# Tuning a minibinder against the DjlA N-terminal domain

The target was a bacterial co-chaperone DjlA N-terminal domain-containing protein.

Target sequence: MKSILHKLFRSSEPQSSAFDQEHALHVATATLLVEVCRADFVEQQSELDRMRQLLAQQFSLNETDLDELMFQARESADKLVSIQHITRLLNEQFDASMKVRVVEMMWQVVYADGIKDRYEEHLIRQVSELLYLPHSKFIQARHKAEQSIDN

Starting binder sequence: GKAEYEKKKAAAIERLRKVNKKARRVEEKHGLKVQKAEAEKEPDPEAEEKIAGAVFLRKVLLIEIFEKLQAGEITPDEAMKMIEEVLKEVEKLQ

Predicted structure:
Amino acid sequence: MKSILHKLFRSSEPQSSAFDQEHALHVATATLLVEVCRADFVEQQSELDRMRQLLAQQFSLNETDLDELMFQARESADKLVSIQHITRLLNEQFDASMKVRVVEMMWQVVYADGIKDRYEEHLIRQVSELLYLPHSKFIQARHKAEQSIDN
Amino acid sequence: GKAEYEKKKAAAIERLRKVNKKARRVEEKHGLKVQKAEAEKEPDPEAEEKIAGAVFLRKVLLIEIFEKLQAGEITPDEAMKMIEEVLKEVEKLQ
């Protein structure tokens, strides 16, 4: 399978098949979650476990496809790719409800260990801005994620 | 002593996190400029260059400092000096 990094760095590349586009969106989403997990330079296992759970559920992935997605997302996050390049792909293909869902997933990962850093909020806010979400949707996504933790 | 060393190490890690946060703010500022430039079809290569610089400072230099400090390859005082140099580069990109 082609690396998402080639797609992210190759501006103006023609759209490929629907399968390739769906996979690129999964990798882009997972890359944002990896970026949240790396906010303090050390990935926490609880955040990684939550990220795997959320991605598998959201995209209906089996363990093999999830392992591949996680590998590709980590590879993508290791490259010198800006958040803006990642959100550009999401803006091209995701509708508003799916973009809100991405921001909610980021909050759910942050809340996995019960610690909220002001830096992590800033990163999620940056993503929300780049996805063109209204501030009310940013707040709504955070509140929904908080409710899922209490239960 | 060991207590003084660990205190200085914690301070260096806290400083590292603050500089990393500042570099991400630079990325955000210029990322919004790039999106505006794309919408107006008026390229902003300076903003794109500043984003790339901030990403390098964060994903290469700050990570390297953190890893060396954790491995004991540099002292907390050495790490602090390196972090301050990265901060100067971050400020140039603002």
């Amino acid at each position: 399978m082609k690396s998402i990094l080639h797609k992210l760095f190759r501006s103006s590349e023609p759209q490929s098949s629907a399968f390739d586009q769906e996979h690129a969106l999964h990798v882009a989403t997972a890359t944002l979650l990896v970026e949240v997990c790396r906010a303090d330079f050390v990935e926490q296992q609880s955040e990684l476990d939550r990220m795997r759970q959320l991605l598998a559920q959201q995209f209906s992935l089996n363990e093999t496809d999830l392992d591949e997605l996680m590998f590709q997302a980590r590879e993508s996050a290791d490259k010198l790719v800006s958040i803006q390049h990642i959100t550009r792909l999401l803006n091209e293909q995701f509708d508003a409800s799916m973009k809100v869902r991405v921001v909610e997933m980021m909050w759910q990962v942050v809340y996995a260990d019960g610690i909220k850093d002001r830096y992590e909020e800033h990163l999620i806010r940056q993503v929300s801005e780049l996805l063109y979400l209204p501030h009310s949707k940013f707040i709504q996504a955070r509140h929904k994620a908080e409710q899922s933790i209490d239960n | 002593g060991k207590a003084e060393y660990e205190k200085k190490k914690a301070a260096a890690i806290e400083r590292l996190r603050k500089v990393n946060k500042k570099a991400r703010r630079v990325e955000e500022k210029h990322g919004l400029k790039v999106q505006k430039a794309e919408a107006e079809k008026e390229p902003d290569p300076e903003a794109e260059e500043k984003i790339a610089g901030a990403v390098f400072l964060r994903k290469v230099l700050l990570i390297e400092i953190f890893e060396k400090l954790q491995a004991g390859e540099i002292t907390p005082d050495e790490a602090m000096k390196m972090i301050e140099e990265v901060l100067k580069e971050v400020e140039k990109l603002q």

All structures and effects on binding described here were computed predictions, not measurements.

## Binder helix 1 and its neighbors

With binder mutation L32A, binding was likely to be far poorer. L32, in helix 1, had only grazed target E129 and L130, yet the alanine mutant could not be placed reliably on the target. Such light contacts did not explain so large a loss.

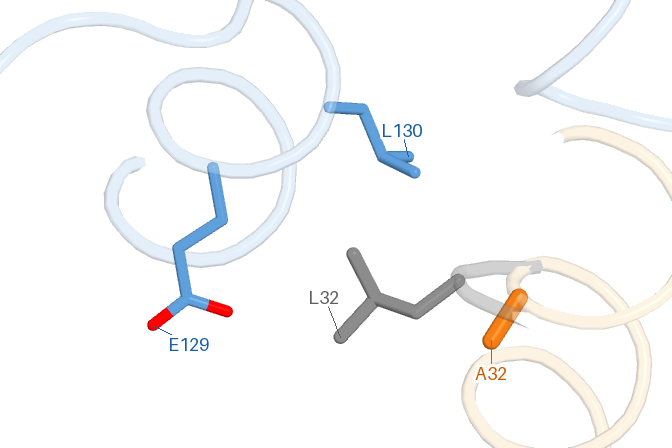
L32A near target E129 and L130, with the old side chain gray, the new one orange and target residues blue. These views use one predicted model apiece and draw its polar contacts as dashes; the discussion ignores those that don't recur across predictions.

L16M+N20R+K59E made predicted binding far weaker, leaving no dependable pose. Binder L16 and N20 had rested against target F41, while K59, in helix 2, had formed a salt bridge with target E35. Glutamate there could repel E35, though the three mutations' effects could not be separated.

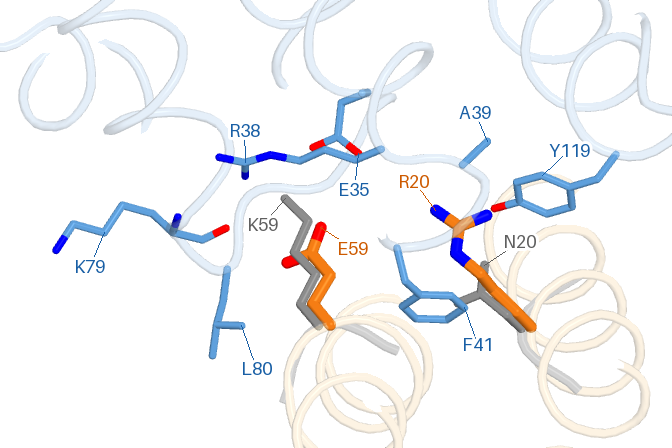
K59E and N20R, laid onto the earlier design's pose, near target E35, F41, L80 and Y119.

The next mutant modeled was K21M, and it appeared to enhance binding. The lysine had lain against target Y119; methionine kept that contact and also reached H122. An uncharged, flexible side chain probably suited these rings better. Nearby, binder R17 gained a salt bridge to target D117. K21M was carried forward.

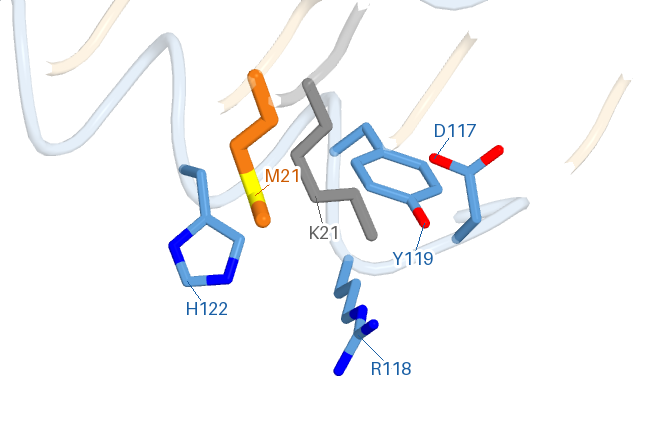
K21M beside target Y119 and H122.

In the R24F+R25D+E84D mutant, the binder's predicted hold was stronger. Position 24 traded contact with target A39 for I83 while staying against L123. Binder R25 had only brushed target H122 and Q126, whereas aspartate hydrogen-bonded to both. Position 84, in helix 3, made no lasting target contact either way. No single mutation could be credited, and all three joined the best design so far.

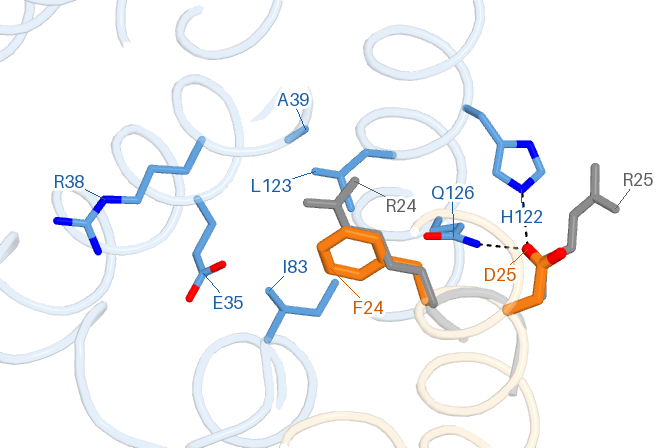
R24F and R25D among target A39, I83, H122, L123 and Q126.

## Binder helix 2 and the target's Y119 patch

The Q35Y+K59Y+F66V mutant looked like a large step backward in predicted binding. Binder Y35 made extensive contacts around target Q84, R88 and Y132, but the smaller V66 lost target V42. Tyrosine at 59 kept contact with target L80 while giving up lysine's salt bridge to E35 and its hydrogen bonds to the backbone of A77, K79 and V81. That polar network was a plausible source of the loss.

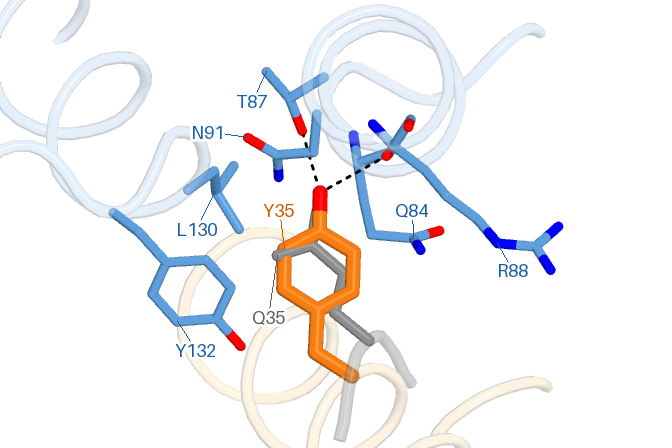
Q35Y among target Q84, T87, R88, L130 and Y132.

Applied to the best design so far, K59I strongly disfavored modeled binding. Isoleucine made no stable target contact, and the binder shifted. This mutant isolated position 59: lysine's long reach and charged tip, able to engage target E35 and several backbone carbonyls at once, apparently anchored the pose.

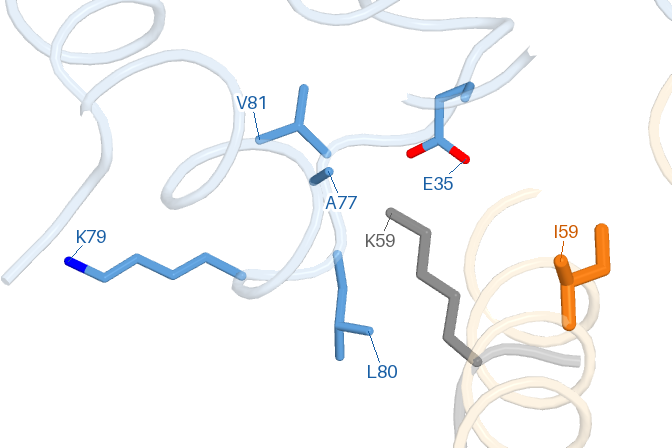
K59I near target E35, A77, K79, L80 and V81.

With K18R, binding was likely to be comparable, and the mutation was not kept. Both side chains at this helix 1 position leaned on target Y119 and held a positive charge near target R118, so the local chemistry scarcely changed.

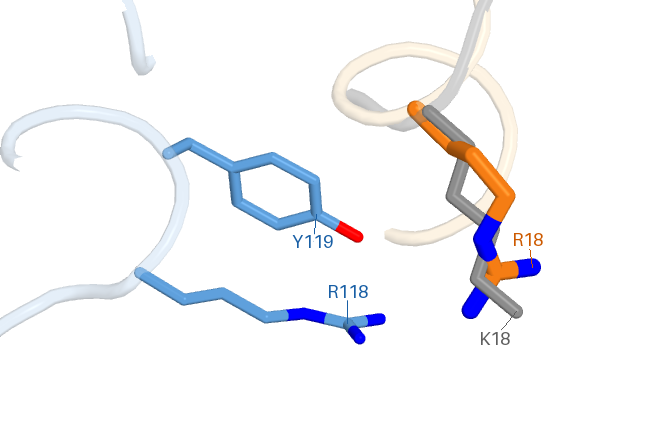
K18R beside target R118 and Y119.

V55A made predicted binding weaker. From helix 2, valine had nestled against target loop residues L80, V81 and S82. Alanine no longer reached them consistently, and binder V60 also lost contact with target L80. The loop seemed to need more nonpolar bulk than one methyl group supplied.

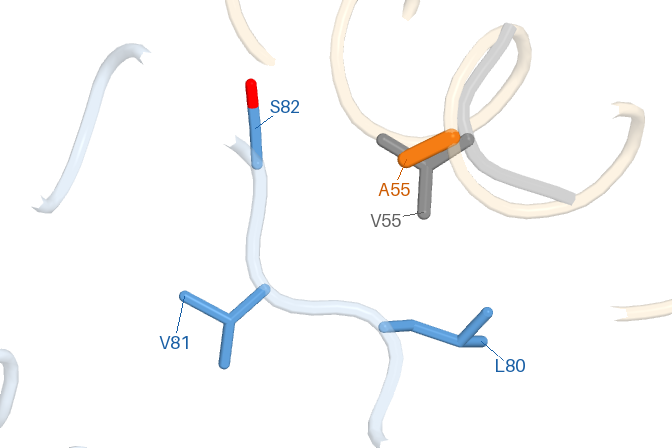
V55A facing target L80, V81 and S82.

## The target's R88 and F41 patches

Modeled next was E38F+L62M+F66N, which appeared to impair binding severely. Binder F38 lay against target Q84, H85 and R88 but could not replace glutamate's salt bridge to R88. Binder M62 still touched target F41, while N66 hydrogen-bonded to its backbone and lost target V42. Either the missing charge pair or the reduced nonpolar cover could have mattered.

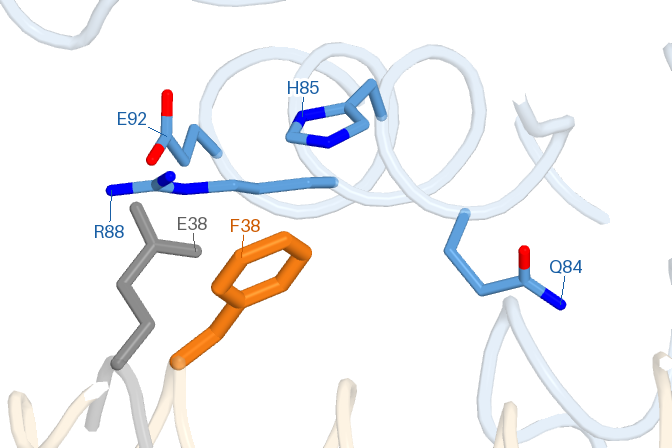
E38F near target Q84, H85, R88 and E92.

In the L16P+E38L+I63M mutant, the computed hold was far weaker, and the pose moved. Position 38 again lost its salt bridge to target R88. Binder M63 stayed against target F41, but P16 hardly reached it. Proline also lacks the backbone hydrogen that a helix needs, so it may have distorted helix 1.

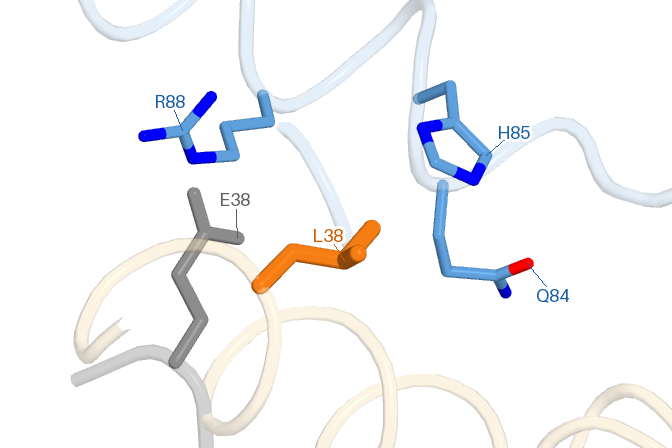
E38L near target Q84, H85 and R88, with the old binder laid onto the new pose.

## Around target H122, L80 and E35

The D25Y mutant looked like a wash in the prediction, so aspartate stayed. Tyrosine gave up the hydrogen bonds to target H122 and Q126 and merely skimmed R125 and Q126. Those bonds therefore seemed dispensable. If position 25 had contributed to the earlier gain, removing arginine's positive charge near target R125 might have been the reason.

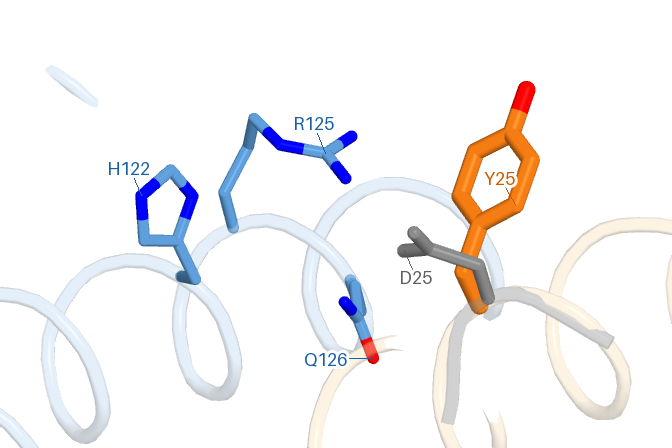
D25Y beside target H122, R125 and Q126.

Applied to the best design so far, K18F+N20I+V55N heavily disfavored predicted binding. Binder F18 made only glancing contact with target Y119, and I20 kept target F41 but lost a hydrogen bond to the A39 backbone. Binder N55 hydrogen-bonded to the target L80 backbone, yet retained valine's packing only at S82. That echoed V55A, although the other mutations may have shared the blame.

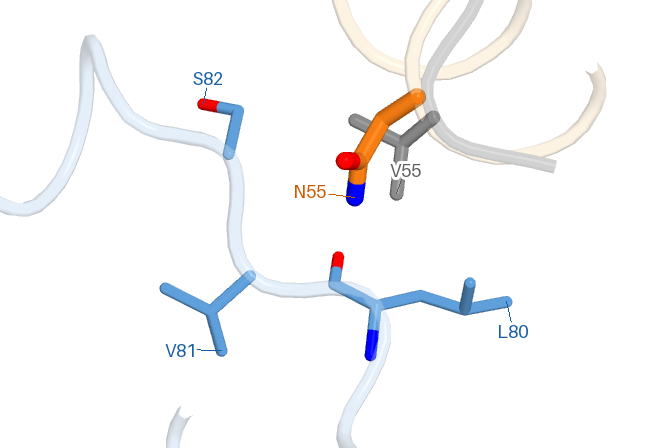
V55N facing target L80, V81 and S82.

With R17Q, binding was expected to be comparable, and arginine was retained. Glutamine lost the salt bridge to target D117 and the contact with F41, but stayed against Y119 and hydrogen-bonded to the D40 backbone. The new bond may have compensated, or the salt bridge may have been worth little.

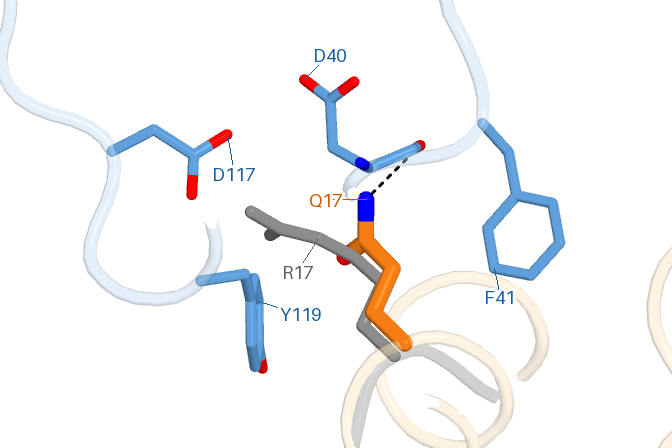
R17Q among target D40, F41, D117 and Y119.

F24R made predicted binding stronger and was carried forward. Restoring the starting arginine gave up target I83, kept L123, and added a salt bridge to target E35, which binder R58 relinquished. The backbone at position 24 also hydrogen-bonded to target Q126. A long side chain with a positive tip apparently suited this partly acidic site better than a ring, suggesting that R24F+R25D+E84D had improved despite its phenylalanine.

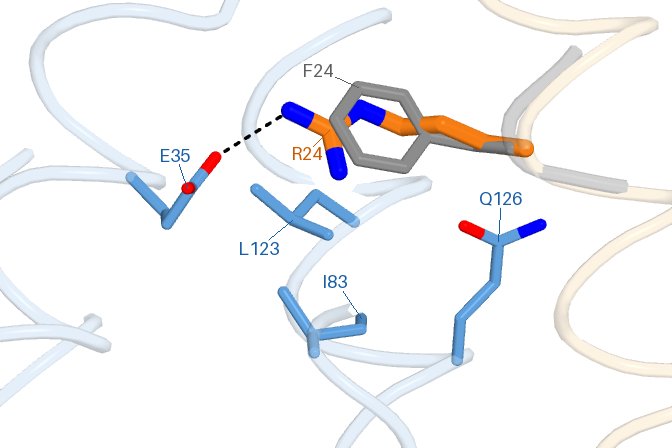
F24R among target E35, I83, L123 and Q126.

When M21H was modeled, it appeared to impair binding. Histidine still touched target Y119 and H122 and even added a hydrogen bond to H122, while elsewhere binder E48 lost a salt bridge to target R88. With both lysine and histidine ranking below methionine, position 21 seemed to reward pliable, nonpolar packing over polar chemistry.

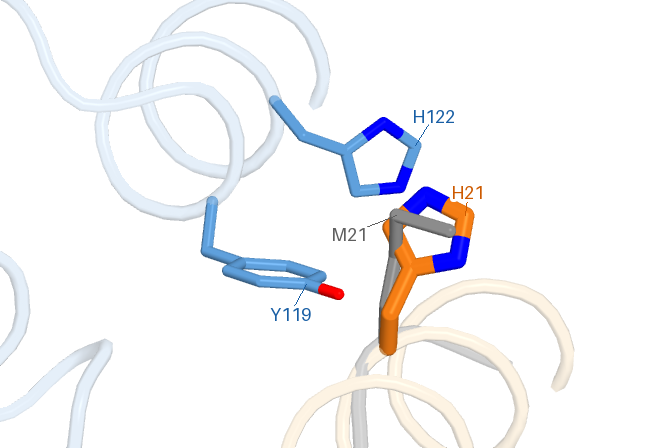
M21H beside target Y119 and H122.

In the E28F+K59F+F66Y mutant, the predicted hold was far weaker. Binder F28 exchanged a hydrogen bond to target Q126 for broader packing that reached E129 and L130, and binder Y66 lost target V42. Binder F59 touched only target L80. Losing lysine's polar network was a likely contributor, given the result of K59I alone.

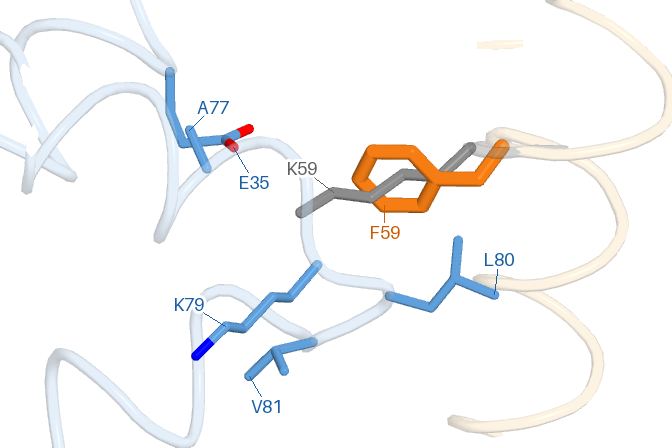
K59F near target E35, A77, K79, L80 and V81.

## The whole interface

The best design overall carried K21M+R25D+E84D, and its predicted binding was far better than that of the start, with a confidently modeled interface.

Final binder sequence: GKAEYEKKKAAAIERLRKVNMKARDVEEKHGLKVQKAEAEKEPDPEAEEKIAGAVFLRKVLLIEIFEKLQAGEITPDEAMKMIDEVLKEVEKLQ

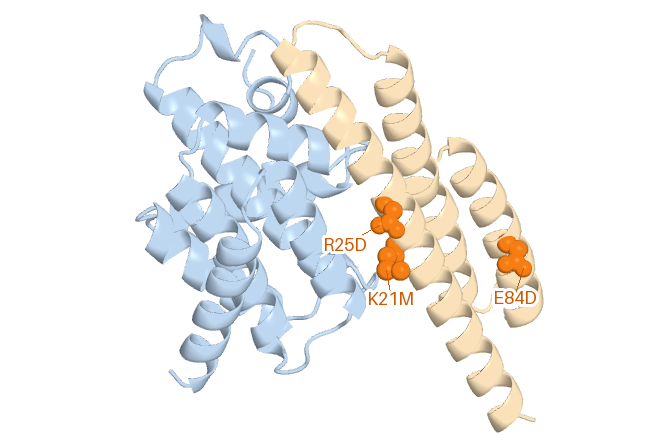
The final complex, with the target pale blue, the binder pale orange and side chains that differ from the start as orange spheres.

The predictions favored positive charge aimed at target E35: lysine at binder position 59, which also bonded to the neighboring target backbone, and arginine at 24. They favored nonpolar side chains at three other binder positions: methionine at 21 against target Y119 and H122, valine at 55 against the target's L80 loop, and leucine at 32 near target L130.

The best design also kept binder L16, L62, I63 and F66 around target F41, binder Q35 bonded to target T87 and Y132, and binder E38 paired with target R88. These were changed only in combination, so their individual worth remained uncertain. Binder positions 17, 18 and 25 each tolerated the single replacement tried.

The predictions argued against replacing binder K59, shrinking L32 or V55 to alanine, or putting a polar residue at 21. An added hydrogen bond or aromatic contact did not by itself signal better predicted binding.